The nanobody covered a largely helical face of the ribosome assembly RNA-binding protein YhbY. Two helices and their neighbouring loops presented a patch of leucine and isoleucine side chains, bordered by acidic residues and lysines.

Target sequence: MITSKQRSFLKSLAHNLDPIVMIGKSGLTENIIKEMDICLETRELIKVKLQEGADLDPKETANIAAEKLGAEFVQAIGRKFVLYRYSKSQAKEGKQIVLPK

Starting nanobody sequence: DVQLVESGGGSVQAGGSLRLSCAASGKTSNILLYGWFRQAPGKEREGVAAGSSSGSRKYYADSVKGRFTVSLDNAENTVYLQMNSLKPEDTALYYCAATKKLTSLRNWPTLFDYWGQGTQVTVSS

Modelled complex:
Amino acid sequence: MITSKQRSFLKSLAHNLDPIVMIGKSGLTENIIKEMDICLETRELIKVKLQEGADLDPKETANIAAEKLGAEFVQAIGRKFVLYRYSKSQAKEGKQIVLPK
Amino acid sequence: DVQLVESGGGSVQAGGSLRLSCAASGKTSNILLYGWFRQAPGKEREGVAAGSSSGSRKYYADSVKGRFTVSLDNAENTVYLQMNSLKPEDTALYYCAATKKLTSLRNWPTLFDYWGQGTQVTVSS
């Protein structure tokens, strides 16, 4: 569970991120969840875009995805949302995002 | 690959309570949402309540909000629907449903891929 200070820090980092996971008409599928899992493991902080044909609410979709992935919901803006998850593999390489105390 | 079995239906007087159970078995680890639906004779199946697989997110139809509560016991893979202050219009065949995907928040019946056989709830005046 991240604090409000940590969430604000993650929001600032995410500001310039491009979406790397796209959700289309098929919605939040098992394959999309698997893709997010891989992306979280390699990047810790990811931005996801709901494409025009996706009939989903970004905030609700983000919360459901975060719950399934063991990730933190950071924000939803427009048709995009941001998730964070600590990655042990990135930490072992010294590449982890260091959260403020 | 997911089987759902409802229980707990029955007859009750108006104002009474019932608790429905839905036992899930099979490959349940990837379920995103469980849902409860109902269908009265001559009517279309309608969504009643839904909950995320962790139980942290819950959704209710306006007609049952404040009276019905969905809950989940992950240790038992069982979903519950607590129905309080029952009314004759709650009389229906109640179905448990589950989905491993989220395609639309508007068309709930088509969202769910796995369905139980249903359990009858009858509320008399």
């Amino acid at each position: 569970m991240i604090t409000s200070k940590q969430r604000s820090f993650l929001k600032s980092l995410a500001h310039n991120l491009d979406p790397i996971v796209m959700i289309g008409k098929s919605g939040l599928t098992e394959n999309i969840i698997k893709e997010m899992d891989i992306c979280l493991e390699t990047r810790e902080l990811i931005k996801v875009k709901l494409q025009e044909g996706a009939d989903l609410d970004p905030k609700e979709t983000a919360n459901i995805a975060a719950e399934k992935l063991g990730a933190e919901f950071v924000q939803a803006i427009g048709r995009k949302f941001v998730l964070y998850r600590y990655s042990k593999s990135q930490a072992k390489e010294g590449k982890q995002i260091v959260l403020p105390k | 690959d997911v089987q759902l079995v409802e229980s707990g239906g029955g007859s009750v007087q108006a104002g009474g309570s019932l608790r429905l159970s839905c036992a899930a078995s099979g490959k349940t680890s990837n379920i995103l949402l469980y849902g409860w639906f109902r269908q009265a004779p001559g009517k279309e199946r309608e969504g009643v309540a839904a909950g995320s697989s962790s139980g942290s997110r819950k959704y209710y139809a306006d007609s049952v909000k404040g009276r019905f509560t969905v809950s989940l016991d992950n240790a038992e893979n069982t979903v519950y629907l607590q129905m309080n202050s029952l009314k004759p219009e709650d009389t229906a065949l109640y179905y448990c449903a589950a989905t491993k995907k989220l395609t639309s928040l508007r068309n709930w019946p088509t969202l769910f891929d796995y369905w139980g056989q249903g359990t009858q709830v009858t509320v008399s005046s």

All structures and outcomes described here were computed, and none was measured. Numbering is sequential along each chain and follows no antibody scheme. Residues belong to the binder unless assigned to the target.

In the starting model, CDR1 lay against target L28, E30, I33, I64 and K68. CDR2 followed the helix bearing target E60, N63 and E67, while CDR3 reached the loops around target L28 and D55. Each trial modified the best design so far, termed the working design, and was compared with it.

## Trial 1: S52N and L105V

S52 formed a hydrogen bond with target E67, and L105 grazed target D55, L56, D57 and E60. Swapping in S52N and L105V was predicted to leave a much weaker binder, and the pair was dropped. The variant could not be placed reliably on the target, so its contacts were unknown, and neither substitution could be singled out.

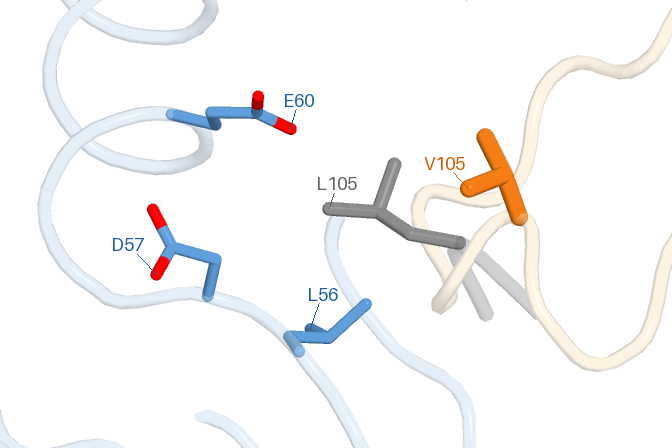
L105V is shown with the old side chain in gray, the new one in orange, and target L56, D57 and E60 in blue. The close-ups each come from a single predicted structure, whose polar contacts are dashed; the description keeps to bonds found in a majority of the models.

## Trial 2: R57L

R57 made a salt bridge with target E60 and rested against target N63. In the modelled complex, R57L was roughly affinity-neutral, and the working design was unchanged. Leucine lay against target N63 and I64, suggesting that nonpolar packing could compensate for the lost charge pair.

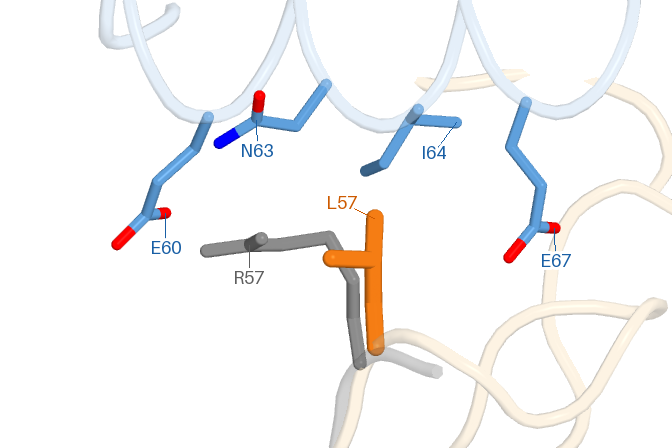
R57L is shown with target E60, N63, I64 and E67.

## Trial 3: R57S

R57S put a short polar residue in place of the same arginine, the partner of target E60 and N63. Its predicted affinity trailed that of the working design, and it was not kept. Serine only brushed target I64 and E67, and Y59 lost its hydrogen bond to target E60, although K101 gained contact with target T29. Unlike leucine, serine probably offered too little surface to offset the salt bridge.

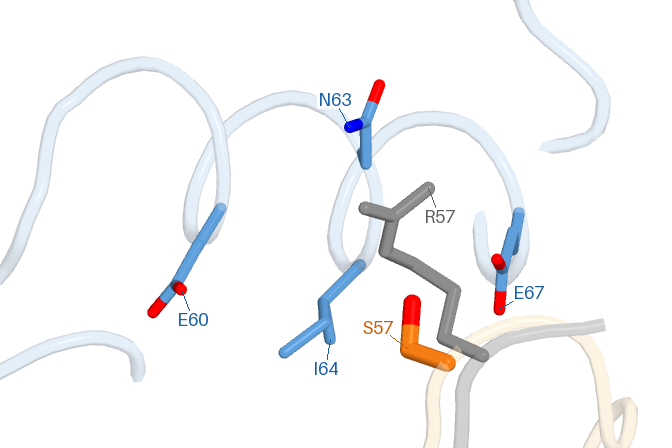
R57S is shown with target E60, N63, I64 and E67.

## Trial 4: L33A

L33A shortened a CDR1 leucine that had only marginal contact with target I64. Where this substitution was made, computed affinity slipped, so leucine stayed. No dependable binding geometry emerged. So slight a contact hardly explained the loss, and the leucine may instead have supported the binder's own loops.

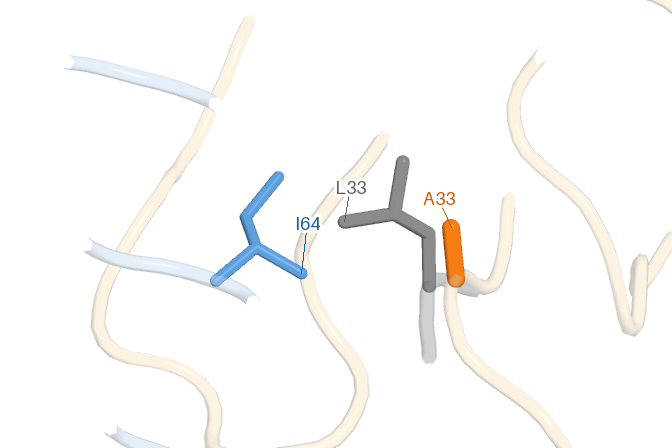
L33A is shown beside target I64.

## Trial 5: Y59N

Y59 lay against target E60 and hydrogen-bonded to it. Under Y59N, the interface was predicted to become far weaker, and tyrosine was retained. The variant's placement was uncertain. Asparagine can also form hydrogen bonds, but it probably lacked the reach and packing surface of the aromatic ring.

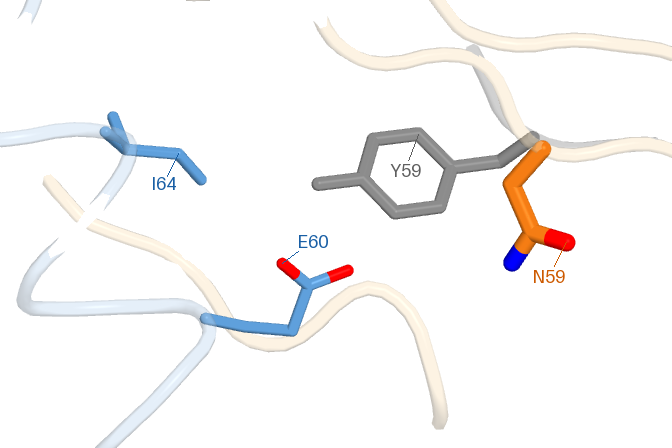
Y59N is laid onto the earlier design's pose, with target E60 and I64.

## Trial 6: R57K and R106S

R57 and R106 formed salt bridges with target E60 and D55, respectively. Introducing R57K and R106S left a far weaker predicted binder, and both were discarded. No reliable complex was obtained. Since lysine preserved the charge and position 57 had tolerated leucine, loss of the R106 salt bridge was a plausible cause, though it was not tested alone.

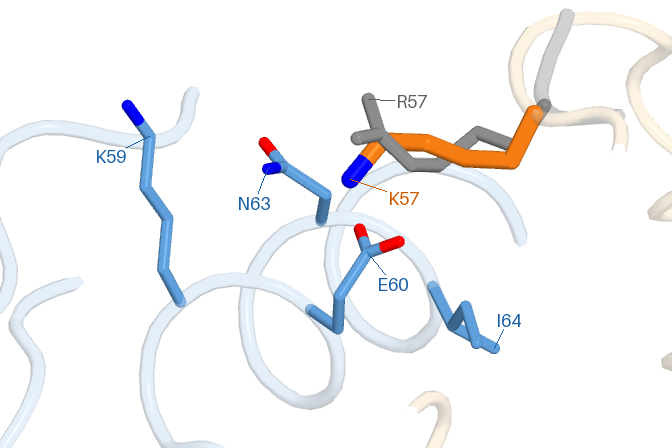
R57K is laid onto the earlier design's pose, with target K59, E60, N63 and I64.

## Trial 7: L32R and S104R

L32 nestled among target L28, I33, I64 and K68, and S104 hydrogen-bonded to target D55. For the modelled complex, L32R with S104R was a strongly affinity-reducing change and was rejected. The binding geometry was unresolved. Burying a charge in the nonpolar patch would probably be costly, but crowding at position 104 could also have contributed.

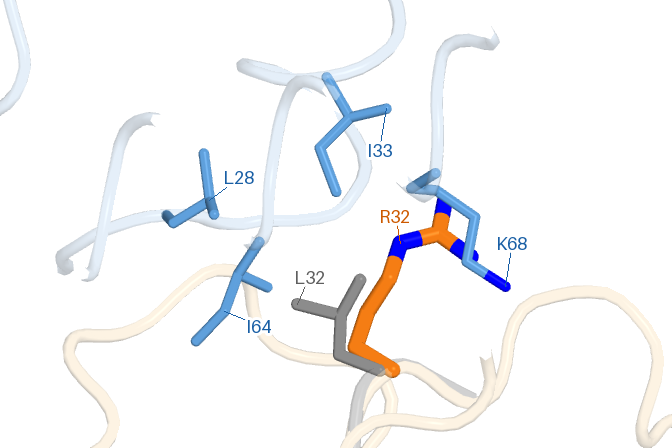
L32R is laid onto the earlier design's pose, with target L28, I33, I64 and K68.

## Trial 8: S54G and R57L

S54 touched target E67 and hydrogen-bonded to it through both backbone and side chain, while R57 still paired with target E60. The predicted affinity conferred by S54G with R57L exceeded that of the working design, and both were carried forward.

G54 kept the backbone bond, and L57 lay across target E60, N63 and I64. S56 gained a backbone hydrogen bond to target E67, while Y59 lost its bond to target E60. Because R57L alone had been neutral, the gain pointed to S54G, by itself or in concert with leucine. Glycine's conformational freedom may have let CDR2 settle around the glutamate.

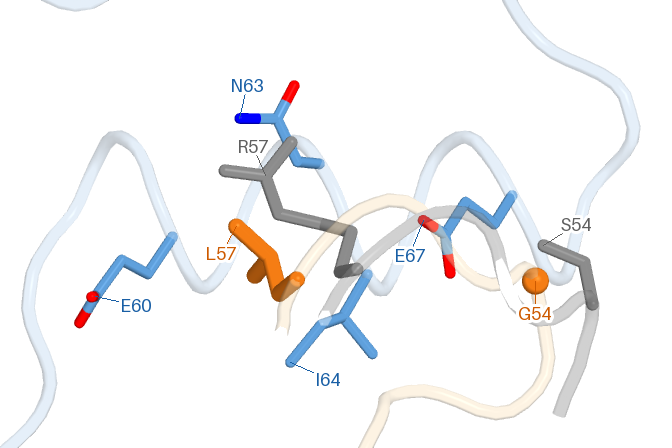
R57L and S54G are shown with target E60, N63, I64 and E67.

## Trial 9: S52Y and G54K

The S52 side chain and the G54 backbone both hydrogen-bonded to target E67. Where S52Y and G54K were made together, computed affinity fell sharply, and neither was kept. The variant had no trustworthy placement. Larger side chains may have disrupted the close fit of this turn, although their separate effects were unknown.

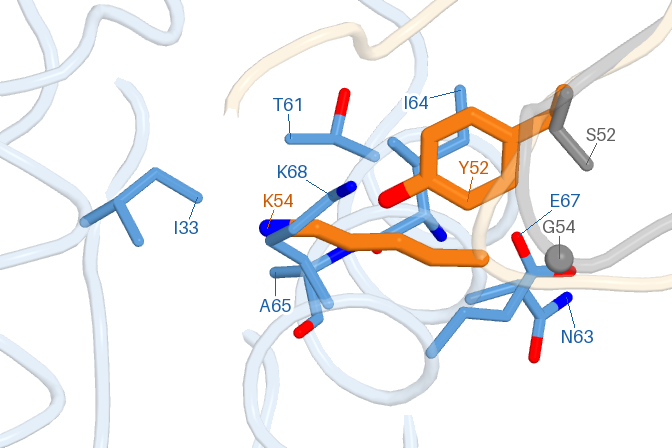
S52Y and G54K are laid onto the earlier design's pose, with target I33, T61, N63, I64, A65, E67 and K68.

## Trial 10: L102W

L102 made a backbone-to-backbone hydrogen bond with target L28 and packed against target L28 and I64. Under L102W, the modelled interface became much weaker, and the substitution was set aside.

Tryptophan kept those interactions, reached target L56 and T61, and hydrogen-bonded to the latter. Y59 regained its bond to target E60, but L105 lost its packing there. The added contacts thus gave no sign of the outcome, and the large ring may have strained the fit of CDR3.

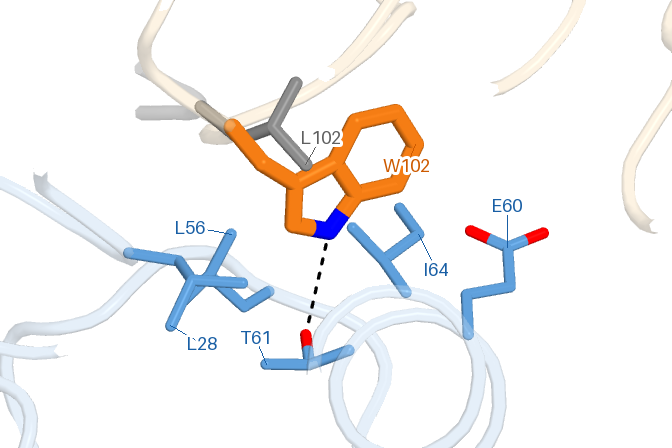
L102W is shown with target L28, L56, E60, T61 and I64.

## Trial 11: S56R

S56 hydrogen-bonded to target E67 through its backbone and side chain. Swapping in S56R was predicted to yield a stronger binder, which became the working design. Arginine preserved the backbone bond, lay along target E67 and formed a salt bridge with it, while Y59 recovered its bond to target E60. A long, positively charged side chain probably suited this acidic stretch of helix.

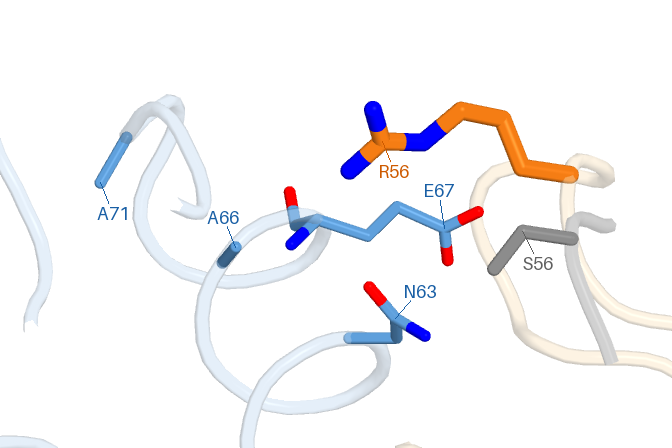
S56R is shown with target N63, A66, E67 and A71.

## Trial 12: L102I

In the updated working design, L102 contacted target L28, L56 and I64. For this complex, L102I was predicted to be affinity-enhancing, and it was adopted.

Isoleucine retained the backbone bond to target L28 but packed only against target I64. L57, K101 and T103 gained contact with target E60, T29 and S26, respectively, whereas L32 lost packing with target I33 and I64, as did K100 with target E30. These mixed changes offered no clear explanation, though the compact, β-branched side chain may have seated CDR3 more comfortably.

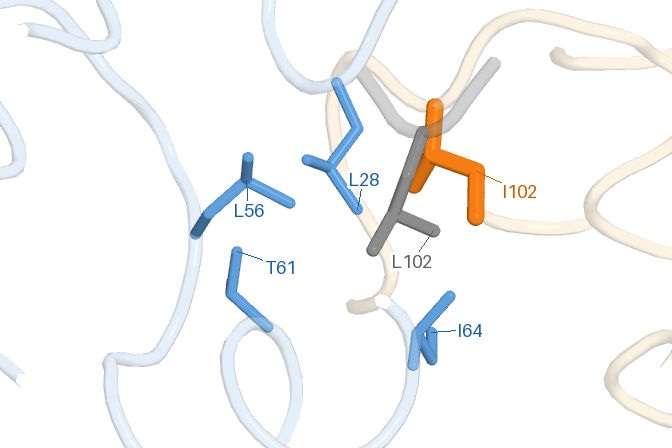
L102I is shown with target L28, L56, T61 and I64.

## Trial 13: G54R and I102F

G54 and I102 made backbone hydrogen bonds with target E67 and L28, respectively, and I102 also touched target I64. The computed affinity conferred by G54R with I102F trailed far behind that of the working design, which was retained.

R54 lay against target E67, and F102 spread across target L28, L56, E60, T61 and I64. G55 gained a backbone bond to target E67 and K100 again met target E30, but L57 and Y59 lost their hold on target E60. As with tryptophan, an aromatic ring at position 102 may have displaced its neighbours, although G54R could have shared responsibility.

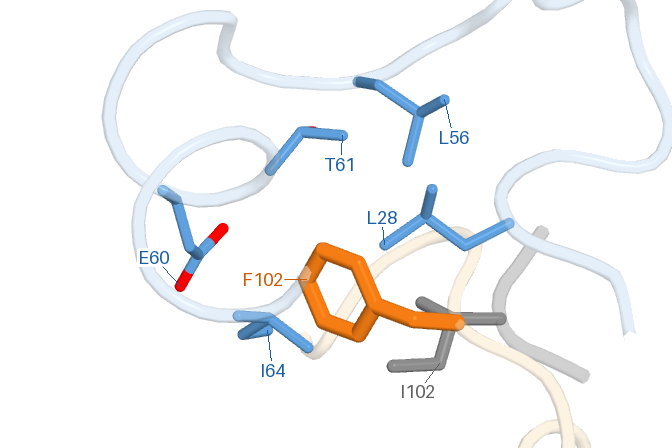
I102F is shown with target L28, L56, E60, T61 and I64.

## Trial 14: N30F and S53Y

N30 touched and hydrogen-bonded to target E30, whereas S53 now only skimmed target E67 and K68. Under N30F and S53Y, the interface was predicted to become stronger, and both entered the working design.

F30 covered target E30, I33 and K34, and Y53 rested on target E67 and K68. L32 regained contact with target I33 and I64, and G55 added a backbone bond to target E67. Packing was lost between L57 and target N63, and between Y59 and target E60. The rings may have buried the nonpolar stems of the charged residues, but their contributions were not separated.

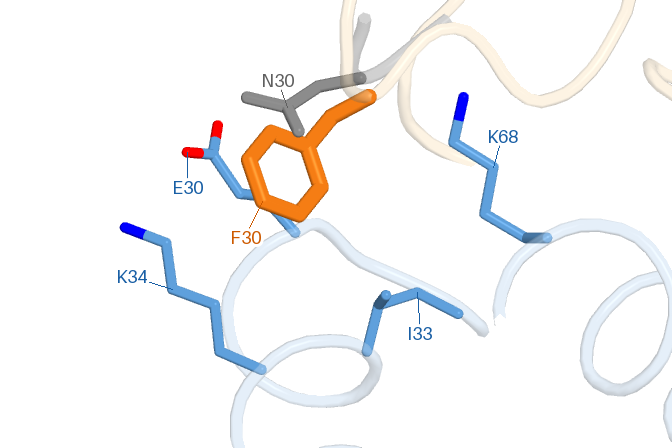
N30F is shown with target E30, I33, K34 and K68.

## Trial 15: F30Y

F30Y added a hydroxyl to the ring lying on target E30, I33 and K34. Where it was made, predicted affinity was essentially preserved, and phenylalanine remained. Tyrosine touched the same residues without a new hydrogen bond, suggesting that the ring supplied the useful contact.

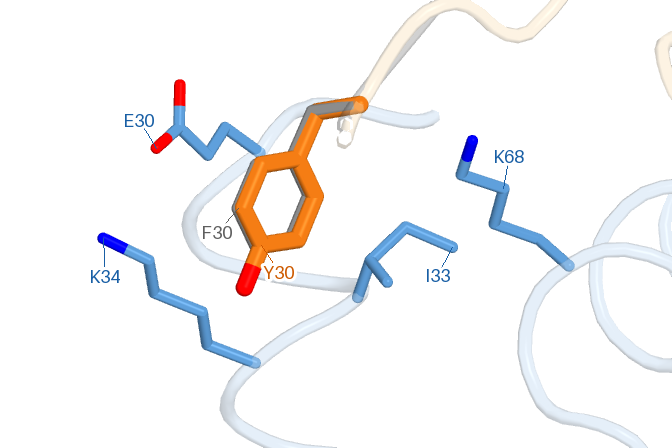
F30Y is shown with target E30, I33, K34 and K68.

## Trial 16: Y53D

Y53 lay over target E67 and K68. Under Y53D, the modelled interface became neither appreciably stronger nor weaker, and tyrosine was kept.

Aspartate packed against target K68, formed a salt bridge with it and made a backbone bond to target E67. G55 lost its own bond to that glutamate, while L57 regained contact with target N63. Charge pairing apparently served about as well as aromatic packing here.

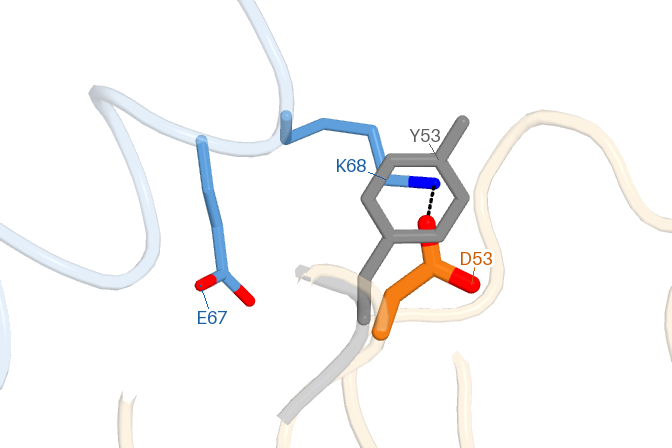
Y53D is shown with target E67 and K68.

## Final design and interface preferences

The best design was that of trial 14, carrying N30F, S53Y, S54G, S56R, R57L and L102I. It was predicted to bind far better than the starting nanobody, with a confidently modelled interface.

Final sequence: DVQLVESGGGSVQAGGSLRLSCAASGKTSFILLYGWFRQAPGKEREGVAAGSYGGRLKYYADSVKGRFTVSLDNAENTVYLQMNSLKPEDTALYYCAATKKITSLRNWPTLFDYWGQGTQVTVSS

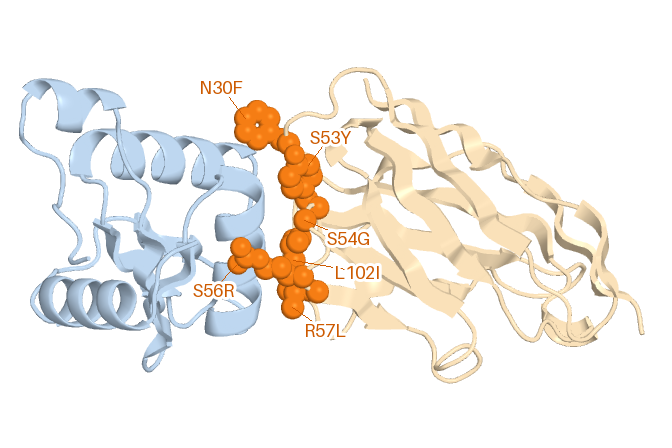
The whole final complex is shown with the target in pale blue, the binder in pale orange and the side chains that differ from the start as orange spheres.

The predictions favored moderately sized aliphatic residues over the nonpolar patch around target L28 and I64, notably L32 and I102. At its edge, either phenylalanine or tyrosine suited position 30, and either tyrosine or aspartate suited position 53. Backbone bonds from S29 and I31 held target K68, and that from I102 held target L28.

Around target E67, the models favored a compact turn of S52, G54 and G55, followed by the long side chain of R56. In the final complex, this arginine packed against target N63 and E67 and hydrogen-bonded to both, without its earlier salt bridge. Target E60 was best served by Y59 and by leucine or arginine at position 57, and target D55 by the polar S104 and positively charged R106.

The predictions disfavored small replacements at positions 33, 57 and 59, and aromatic bulk at 102. On the weaker evidence of paired substitutions, they also argued against placing a charge at 32, enlarging 52 or 54, and removing the arginine at 106.